Shaping a nanobody against an HPr domain

A site made of strand, helix and loop, with charged side chains lying among greasy ones, poses an awkward chemical problem: a binder has to cover the hydrocarbon without leaving charges or backbone groups stranded. Here the target was an HPr domain-containing protein from Enterovibrio, and the binder was a nanobody of 122 residues. All structures and binding outcomes were computed, and none was measured.

Target sequence: MEEHVKAKVWLTGGFDLHVRPAARLARLMQGYDARVELAETVDGPWVCATRQAALVRLKLRSDYPVYIRASGQDKIAAMSVIVDCLEGVDCQQRENR

Starting nanobody: EVQLQASGGGFVQPGGSLRLSCAASGSLRRFLAMGWFRQAPGKEREFVSAINLDDPSDSYYADSVKGRFTISRDNSKNTVYLQMNSLRAEDTATYYCAPEKVPLLESSYDYWGQGTQVTVSS

Predicted complex (target, then binder):
Amino acid sequence: MEEHVKAKVWLTGGFDLHVRPAARLARLMQGYDARVELAETVDGPWVCATRQAALVRLKLRSDYPVYIRASGQDKIAAMSVIVDCLEGVDCQQRENR
Amino acid sequence: EVQLQASGGGFVQPGGSLRLSCAASGSLRRFLAMGWFRQAPGKEREFVSAINLDDPSDSYYADSVKGRFTISRDNSKNTVYLQMNSLRAEDTATYYCAPEKVPLLESSYDYWGQGTQVTVSS
């Protein structure tokens, strides 16, 4: 059975995963040899982080937790990057509005 | 801010049992899991076990403790337990608990507390 690295994060206040941040996240995740998935609950349903439209349909918001799982060769690196992005350190600093 | 207190350590003969408790003050809402770690003198701190706070059926064990240790949670309290059976001399260490956002990776939380000493000796 393939092992997942798992995480729980909260989007930083004022940051929501709308069309533009979702597009940036999807592009960022495409650079890793890993399957990274997000969900609104610990049991899913799981959405691939490389799919912008699917990310937007989740409607992830700062007042709700986001569950993440990653598998594959780059799972550790990919998890670190997406956690930092969703917590707003890099994504908020680089987001153009 | 979360403060964690590990307790329940002691002296025990090889093959004996102990039950450790980790009580949390403050909110664990931002964390996926609670983990147990241990550190023997002259060694680096190592992962022992963790339990998913949002899905207690989802638990993790280091290979060295699988089948001997069982992690559990009191649903009515902010308390996690580590039942340690079939203890061996190599289990001698100070045991710490810490919350985790990413189980099996380095914990990002800086507070480890004093820990609780487990000594397995004849």
């Amino acid at each position: 059975m393939e092992e997942h690295v798992k995480a729980k994060v909260w989007l930083t206040g004022g940051f929501d995963l709308h069309v533009r941040p979702a597009a940036r996240l999807a592009r960022l995740m495409q650079g890793y040899d890993a399957r990274v998935e997000l969900a609104e609950t610990v049991d899913g349903p799981w959405v691939c982080a490389t799919r912008q439209a699917a990310l937007v349909r989740l409607k992830l918001r700062s007042d709700y937790p986001v569950y993440i799982r990653a598998s594959g060769q780059d799972k550790i690196a990919a998890m670190s990057v997406i956690v930092d992005c969703l917590e707003g350190v890099d994504c908020q600093q680089r987001e153009n509005r | 801010e979360v403060q964690l207190q590990a307790s329940g350590g002691g002296f025990v003969q090889p093959g004996g049992s102990l039950r450790l408790s980790c009580a949390a003050s403050g909110s664990l809402r931002r964390f996926l899991a609670m983990g147990w770690f241990r550190q023997a003198p002259g060694k680096e701190r190592e992962f022992v076990s963790a339990i998913n706070l949002d899905d207690p059926s989802d638990s993790y064990y280091a290979d060295s403790v699988k089948g001997r240790f069982t992690i559990s949670r009191d649903n009515s309290k902010n308390t996690v337990y580590l039942q340690m059976n079939s203890l061996r001399a190599e289990d001698t260490a100070t045991y710490y608990c810490a919350p985790e956002k990413v189980p099996l990776l380095e914990s990002s939380y800086d507070y480890w507390g004093q820990g609780t000493q487990v000594t397995v000796s004849s």

Numbering runs sequentially along each chain, with no antibody scheme. At the start, the nanobody's CDR1 lay against the target's Lys6, Ala7, Lys8, Trp10 and Tyr67. CDR2 formed salt bridges to both lysines, while CDR3 reached the helical residues Ile76 and Glu87. Each trial mutated the nanobody and was compared with the best version so far, the working design.

The first trial changed asparagine 52 to aspartate in CDR2, where the amide had grazed the target's Val42. Relative to the starting design, predicted binding deteriorated. No reliable pose emerged. An extra negative charge may have been unwelcome in a loop that already held three aspartates.

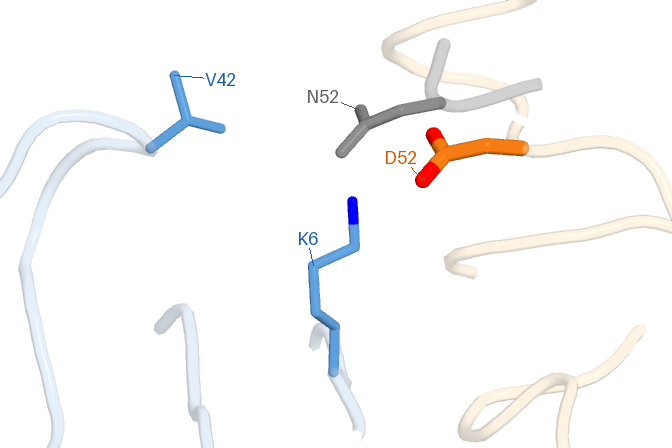
Asparagine 52 to aspartate near the target's Lys6 and Val42, with the old side chain gray, the new one orange and target residues blue. Only one of the repeated predictions is pictured each time, with dashes for its possible hydrogen bonds; the text goes by what most predictions agree on, which may be fewer bonds.

Next came arginine 29 to tyrosine in CDR1. The arginine had rested on the target's Trp10 and hydrogen-bonded to Lys8 through backbone. The mutation had essentially no effect on predicted binding and was not kept. Tyrosine made both contacts, suggesting that neither needed the positive charge.

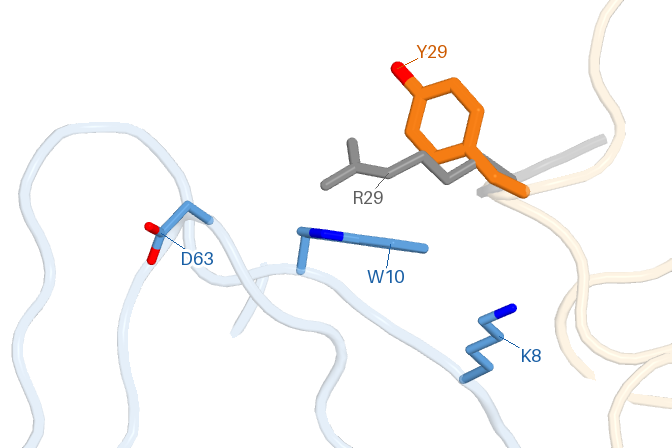
Arginine 29 to tyrosine, with the target's Lys8, Trp10 and Asp63.

The third trial paired arginine 30 to lysine with leucine 32 to histidine, both in CDR1. Arg30 had leaned on the target's Trp10, and Leu32 had nestled among Lys6, Ala7, Lys8 and Tyr67. Carrying both, the binder was expected to attach less firmly. Its placement became uncertain. A polar ring might fit poorly on the hydrocarbon surface that leucine had covered, but the two mutations could not be separated.

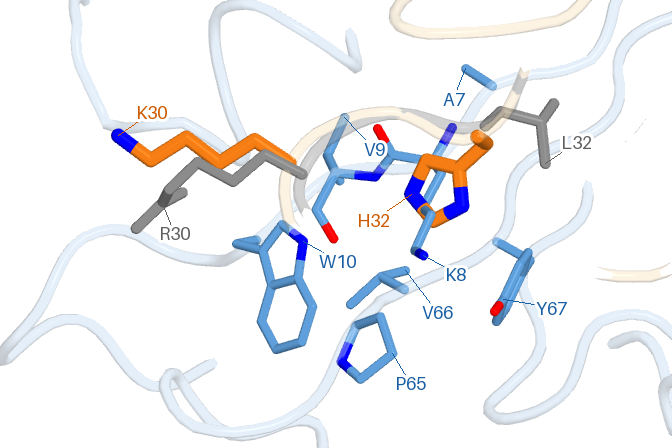
Leucine 32 to histidine and arginine 30 to lysine, laid onto the earlier pose by the target's Ala7, Lys8, Trp10 and Tyr67.

Glutamate 100 to glycine altered a CDR3 residue with no lasting target contact. In silico, it raised affinity, and the variant became the working design. Glycine made no steady contact either, but the binder's Phe31 gained a backbone hydrogen bond to the target's Lys8, Lys101 settled against the target's Glu87, and Asp55 was no longer close to the target's Asp43. The benefit was probably indirect, from a freer loop or one less acid.

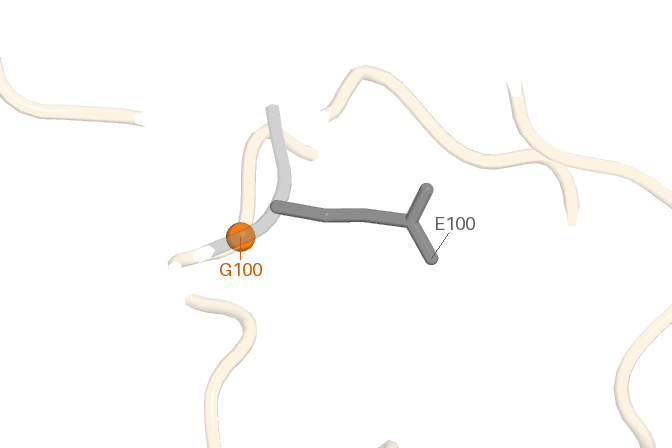
Glutamate 100 to glycine, with no target residue near enough to draw.

Further along CDR3, leucine 104 to glycine removed a side chain that had only brushed the target's Val5. Modelled binding improved over the working design, and the mutation was carried forward. Glycine had no stable contact, but the binder's Pro103 now packed on the target's Lys6, and Asp54 on Lys8. In exchange, Arg30 eased off Trp10, Lys101 lost its backbone bond to Lys8 and its packing on Glu87, and the Asp55 charge pair returned. Added flexibility may have let the loop reseat.

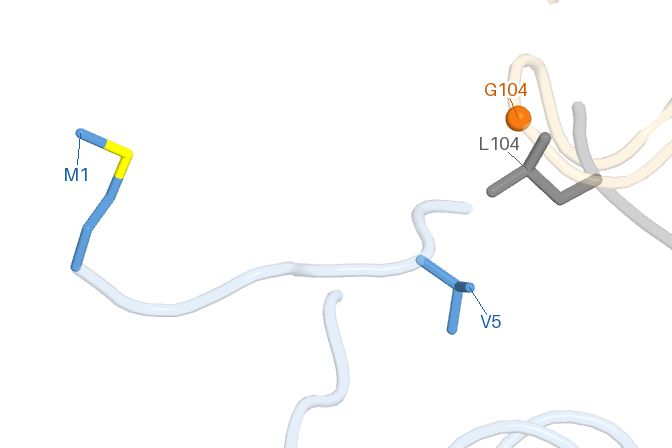
Leucine 104 to glycine, with the target's Met1 and Val5.

The neighbouring mutation, leucine 105 to aspartate, replaced a side chain lying against the target's Ile76. It weakened predicted binding greatly and was dropped. Aspartate found no steady partner, and the packing just gained by the binder's Pro103 and Asp54 disappeared, although Arg30 returned to the target's Trp10. In this version of CDR3, the leucine seemed to provide a hydrophobic anchor.

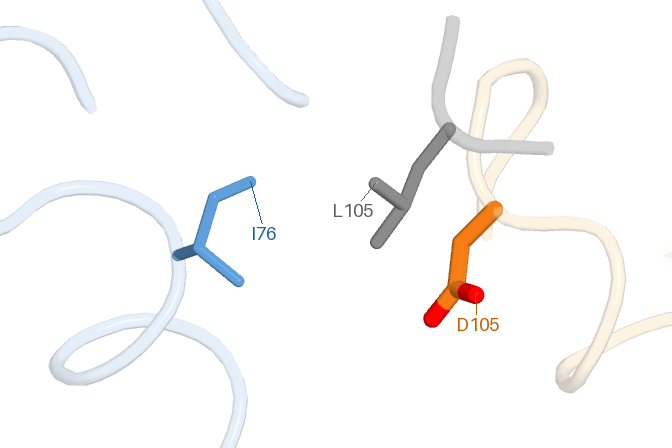
Leucine 105 to aspartate beside the target's Ile76.

Back in CDR1, arginine 30 to glycine took away a side chain now only skimming the target's Lys8 and Trp10. With it, the binder was predicted to attach far less firmly. The model could not place it with confidence. Such light contacts hardly explained the loss, so glycine may have loosened the loop itself.

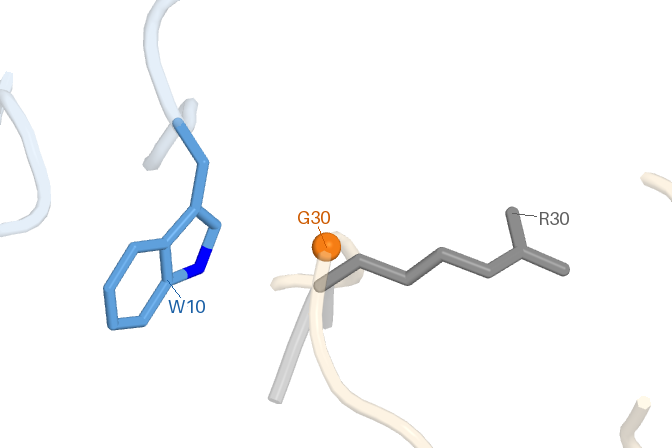
Arginine 30 to glycine near the target's Trp10.

Aspartate 54 to serine changed a CDR2 residue that had packed on the target's Lys8 and Tyr67, with a salt bridge to the first and a hydrogen bond to the second. Computed affinity fell sharply. No convincing complex remained. A short, neutral hydroxyl presumably could not replace a carboxylate serving two partners.

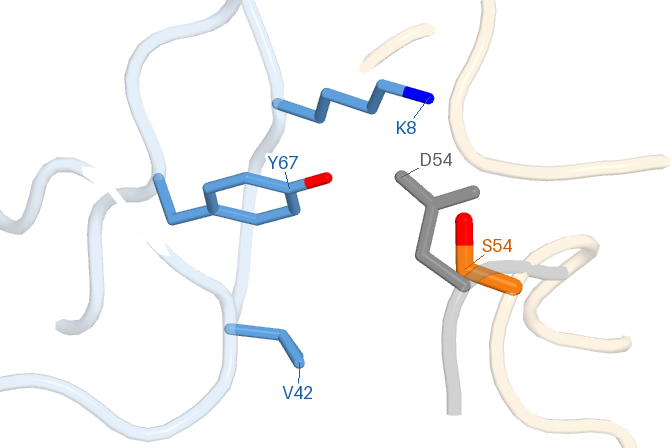
Aspartate 54 to serine, with the target's Lys8, Val42 and Tyr67.

The next trial was aspartate 55 to valine, at a CDR2 position resting on the target's Val42 and close to the like charge of Asp43. Against the working design, predicted binding deteriorated. Valine kept the Val42 contact and removed the charge pair, so the contacts did not account for the result. Its branching near the backbone may have suited the turn poorly.

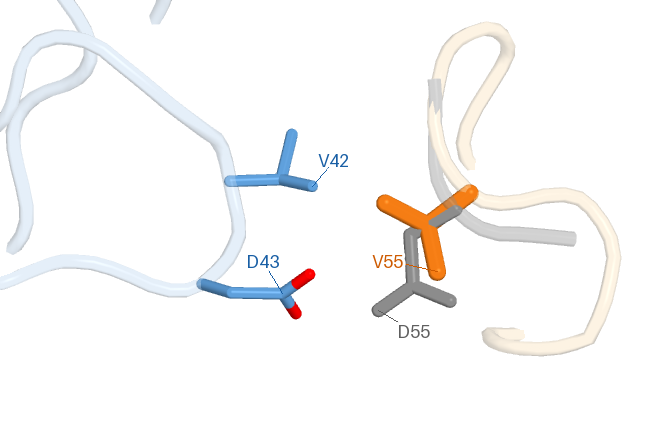
Aspartate 55 to valine beside the target's Val42 and Asp43.

In CDR3, proline 103 to isoleucine was then combined with leucine 105 to aspartate. The proline had packed on the target's Lys6 and the leucine on Ile76. Together they improved predicted binding, and both entered the working design. Ile103 kept the packing and added a backbone-to-backbone hydrogen bond with Lys6, while Asp105 only grazed Val5 and Ile76. The binder's Val102 also reached the target's Met79, and framework Tyr60 hydrogen-bonded to Lys6.

Because Asp105 alone had fared so badly on the same background, the rescue pointed to Ile103. Proline lacks a backbone NH, and replacing it plausibly let CDR3 pair with the target's strand and rely less on Leu105. Whether aspartate added anything remained unknown, since isoleucine was never tried alone.

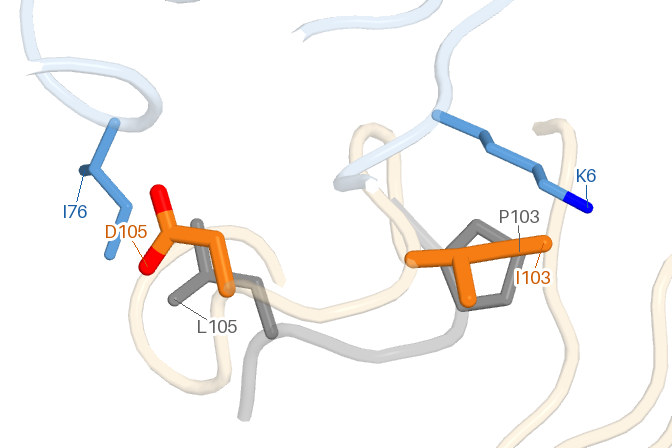
Proline 103 to isoleucine and leucine 105 to aspartate, with the target's Lys6 and Ile76.

Aspartate 54 to leucine revisited the carboxylate bonded to the target's Lys8 and Tyr67, which now also packed on Val42. Carrying leucine, the binder was expected to hold much less firmly. Again there was no dependable pose. With both a small polar and a hydrophobic substitute faring badly, the carboxylate itself appeared to matter.

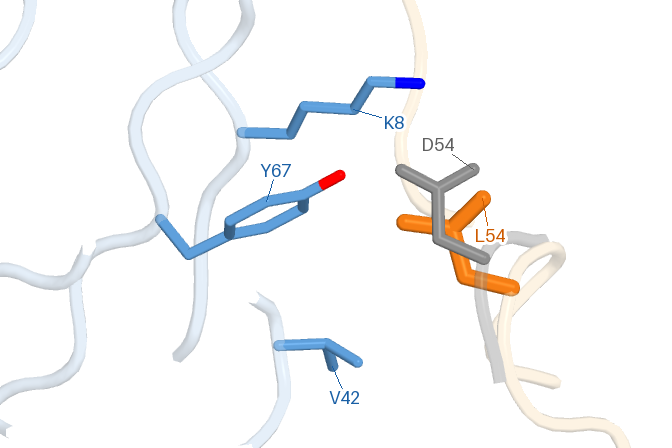
Aspartate 54 to leucine among the target's Lys8, Val42 and Tyr67.

Arginine 30 to histidine followed, the arginine still making only glancing contact with the target's Lys8 and Trp10. In silico, affinity was about the same, so arginine stayed. Histidine packed on Trp10, suggesting that a ring could stand in where glycine could not.

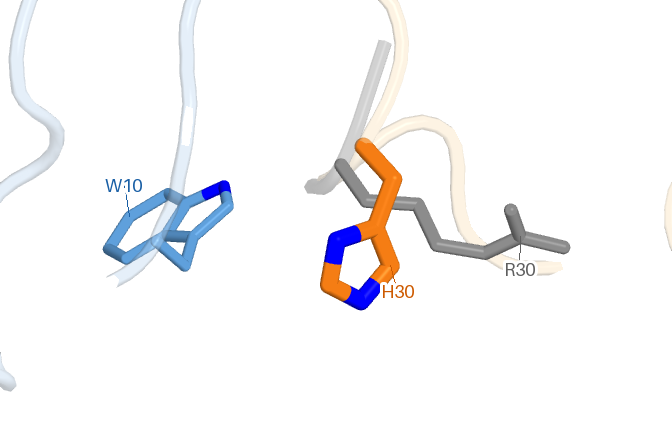
Arginine 30 to histidine near the target's Trp10.

Aspartate 55 to asparagine neutralized the side chain lying on the target's Val42 and near Asp43. Predicted binding persisted nearly unchanged, and the mutation was set aside. Asparagine kept the packing and hydrogen-bonded to Asp43. The apparent repulsion had probably cost little, perhaps because water screened it.

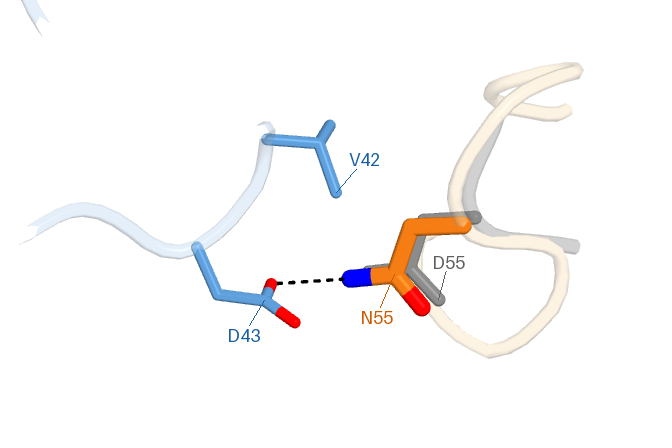
Aspartate 55 to asparagine, with the target's Val42 and Asp43.

Aspartate 55 to tryptophan put a bulky ring in the same spot by the target's Val42 and Asp43. It had no appreciable effect on modelled binding and was not adopted. Tryptophan packed on both residues. The position evidently had room, which made shape near the backbone a likelier explanation than size for valine's result.

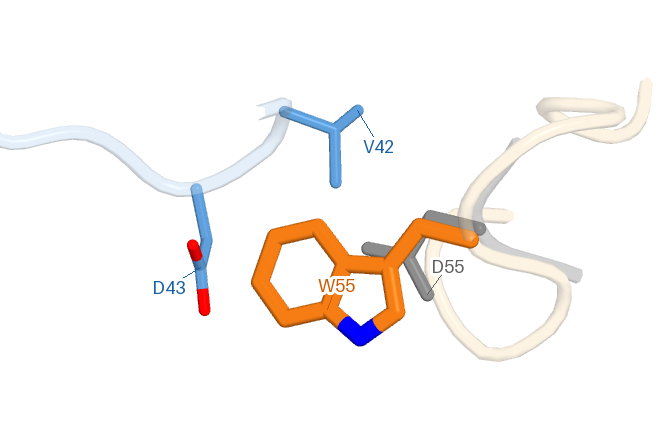
Aspartate 55 to tryptophan, with the target's Val42 and Asp43.

Glycine 104 to methionine restored a CDR3 side chain where glycine had been lightly touching the target's Val5 and Ile76. The binder was predicted to attach with about equal firmness, and glycine was retained. Methionine packed on Val5, and the binder's Asp105 on Ile76. The new packing may have offset lost flexibility, or the remodelled loop may no longer have needed glycine.

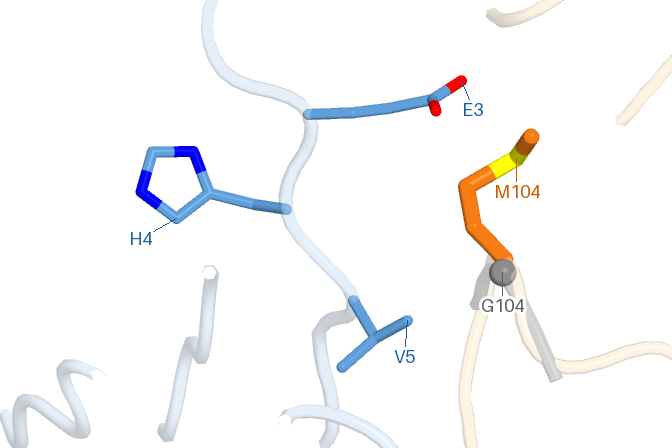
Glycine 104 to methionine near the target's Glu3, His4 and Val5.

Arginine 30 to leucine exchanged the faint contacts with the target's Lys8 and Trp10 for a purely aliphatic side chain. Computed affinity hardly moved, and the working design stood. Leucine lay against Trp10, as histidine had, so this position seemed to need a side chain more than a charge.

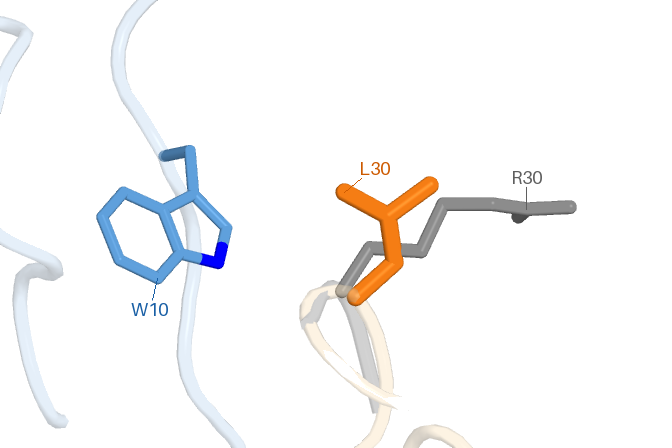
Arginine 30 to leucine near the target's Trp10.

Another CDR1 trial joined arginine 29 to lysine with leucine 32 to phenylalanine. Arg29 had packed on the target's Trp10 and made backbone hydrogen bonds to it and Lys8, while Leu32 sat among Lys6, Ala7, Lys8 and Tyr67. Relative to the working design, predicted binding deteriorated. Both replacements kept those contacts, and phenylalanine added Val42, but the binder's Val102 lost the target's Val5. The larger ring may have nudged the interface apart, though neither mutation was isolated.

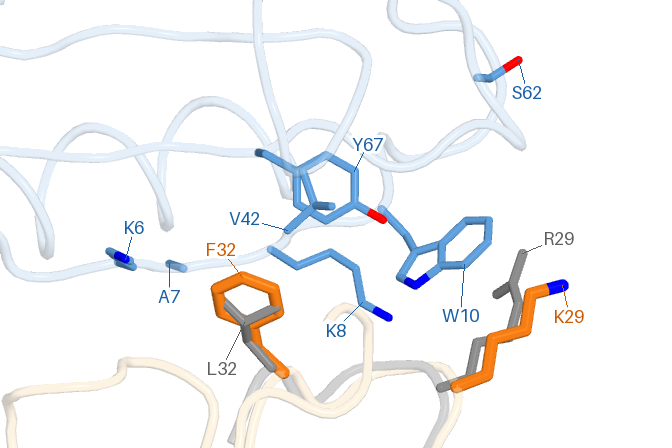
Leucine 32 to phenylalanine and arginine 29 to lysine, with the target's Lys6, Lys8, Trp10, Val42 and Tyr67.

Arginine 30 to tyrosine was tried with asparagine 52 to glycine. The arginine had skimmed the target's Lys8 and Trp10, and the asparagine Val42. The pair weakened predicted binding severely. Tyrosine packed on Trp10, glycine held no steady contact, and the binder's Val102 again left Val5. Earlier tolerance at position 30 cast suspicion on Gly52, without proving it responsible.

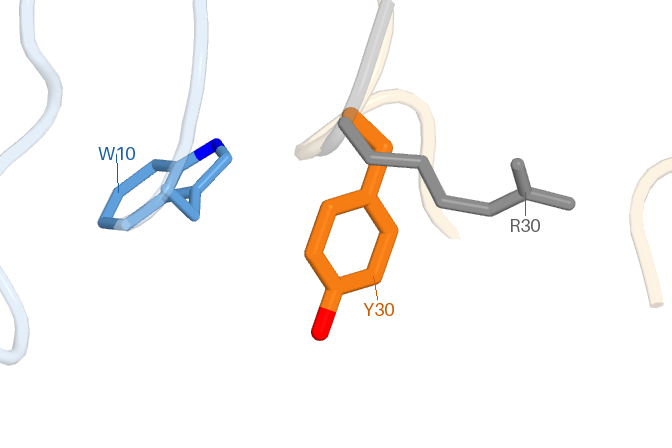
Arginine 30 to tyrosine near the target's Trp10.

Asparagine 52 to threonine changed that marginal contact with the target's Val42 on its own. Carrying it, the binder was expected to attach far less firmly. Threonine made no lasting contact. The binder lost backbone bonds from Arg29 to the target's Trp10 and from Phe31 to Lys8, along with Asp54's packing on Lys8, although Lys101 regained its backbone bond to Lys8 and Val102 met Ala7. Since every variant lacking Asn52 fared worse, its amide probably helped shape CDR2.

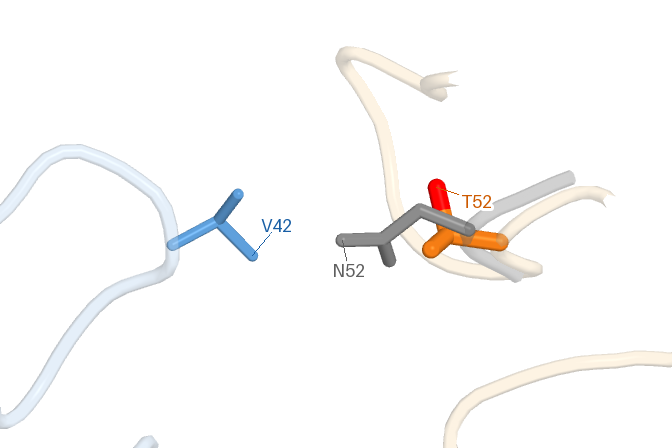
Asparagine 52 to threonine near the target's Val42.

The best design overall was the one from the tenth trial, carrying Gly100, Ile103, Gly104 and Asp105, all in CDR3. It was predicted to bind far better than the start, with a confidently modelled interface.

Final nanobody: EVQLQASGGGFVQPGGSLRLSCAASGSLRRFLAMGWFRQAPGKEREFVSAINLDDPSDSYYADSVKGRFTISRDNSKNTVYLQMNSLRAEDTATYYCAPGKVIGDESSYDYWGQGTQVTVSS

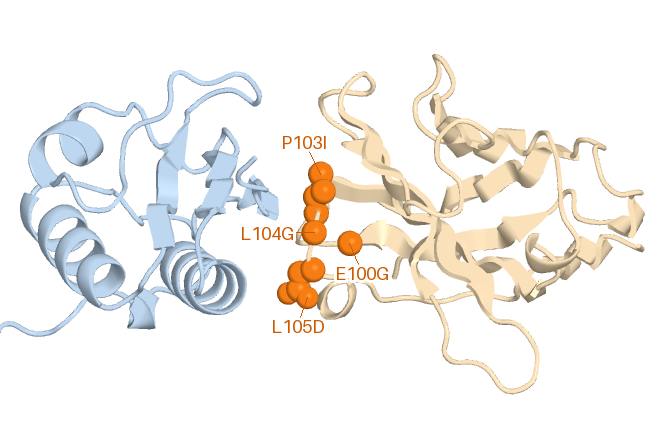
The final complex, with the target pale blue, the binder pale orange and the side chains that differ from the start as orange spheres.

The predictions favored a binder built around the target's Lys6 to Lys8 strand. That meant a carboxylate at binder position 54 for the target's Lys8 and Tyr67, and a residue such as isoleucine at 103 that could pair its backbone with Lys6, helped by glycine at 100 and a small or flexible residue at 104. Leucine at 32 and asparagine at 52 were best left alone. Positions 29 and 30 accepted varied side chains near the target's Trp10. The binder's Asp58 and Tyr60 on Lys6, Lys101 on Glu87, and Val102 on Val5 and Met79 completed the interface, though none was varied. The predictions argued against glycine at 30, valine at 55, and aspartate at 105 while proline remained at 103, and they gave little reward for simply adding contact at 30, 55 or 104.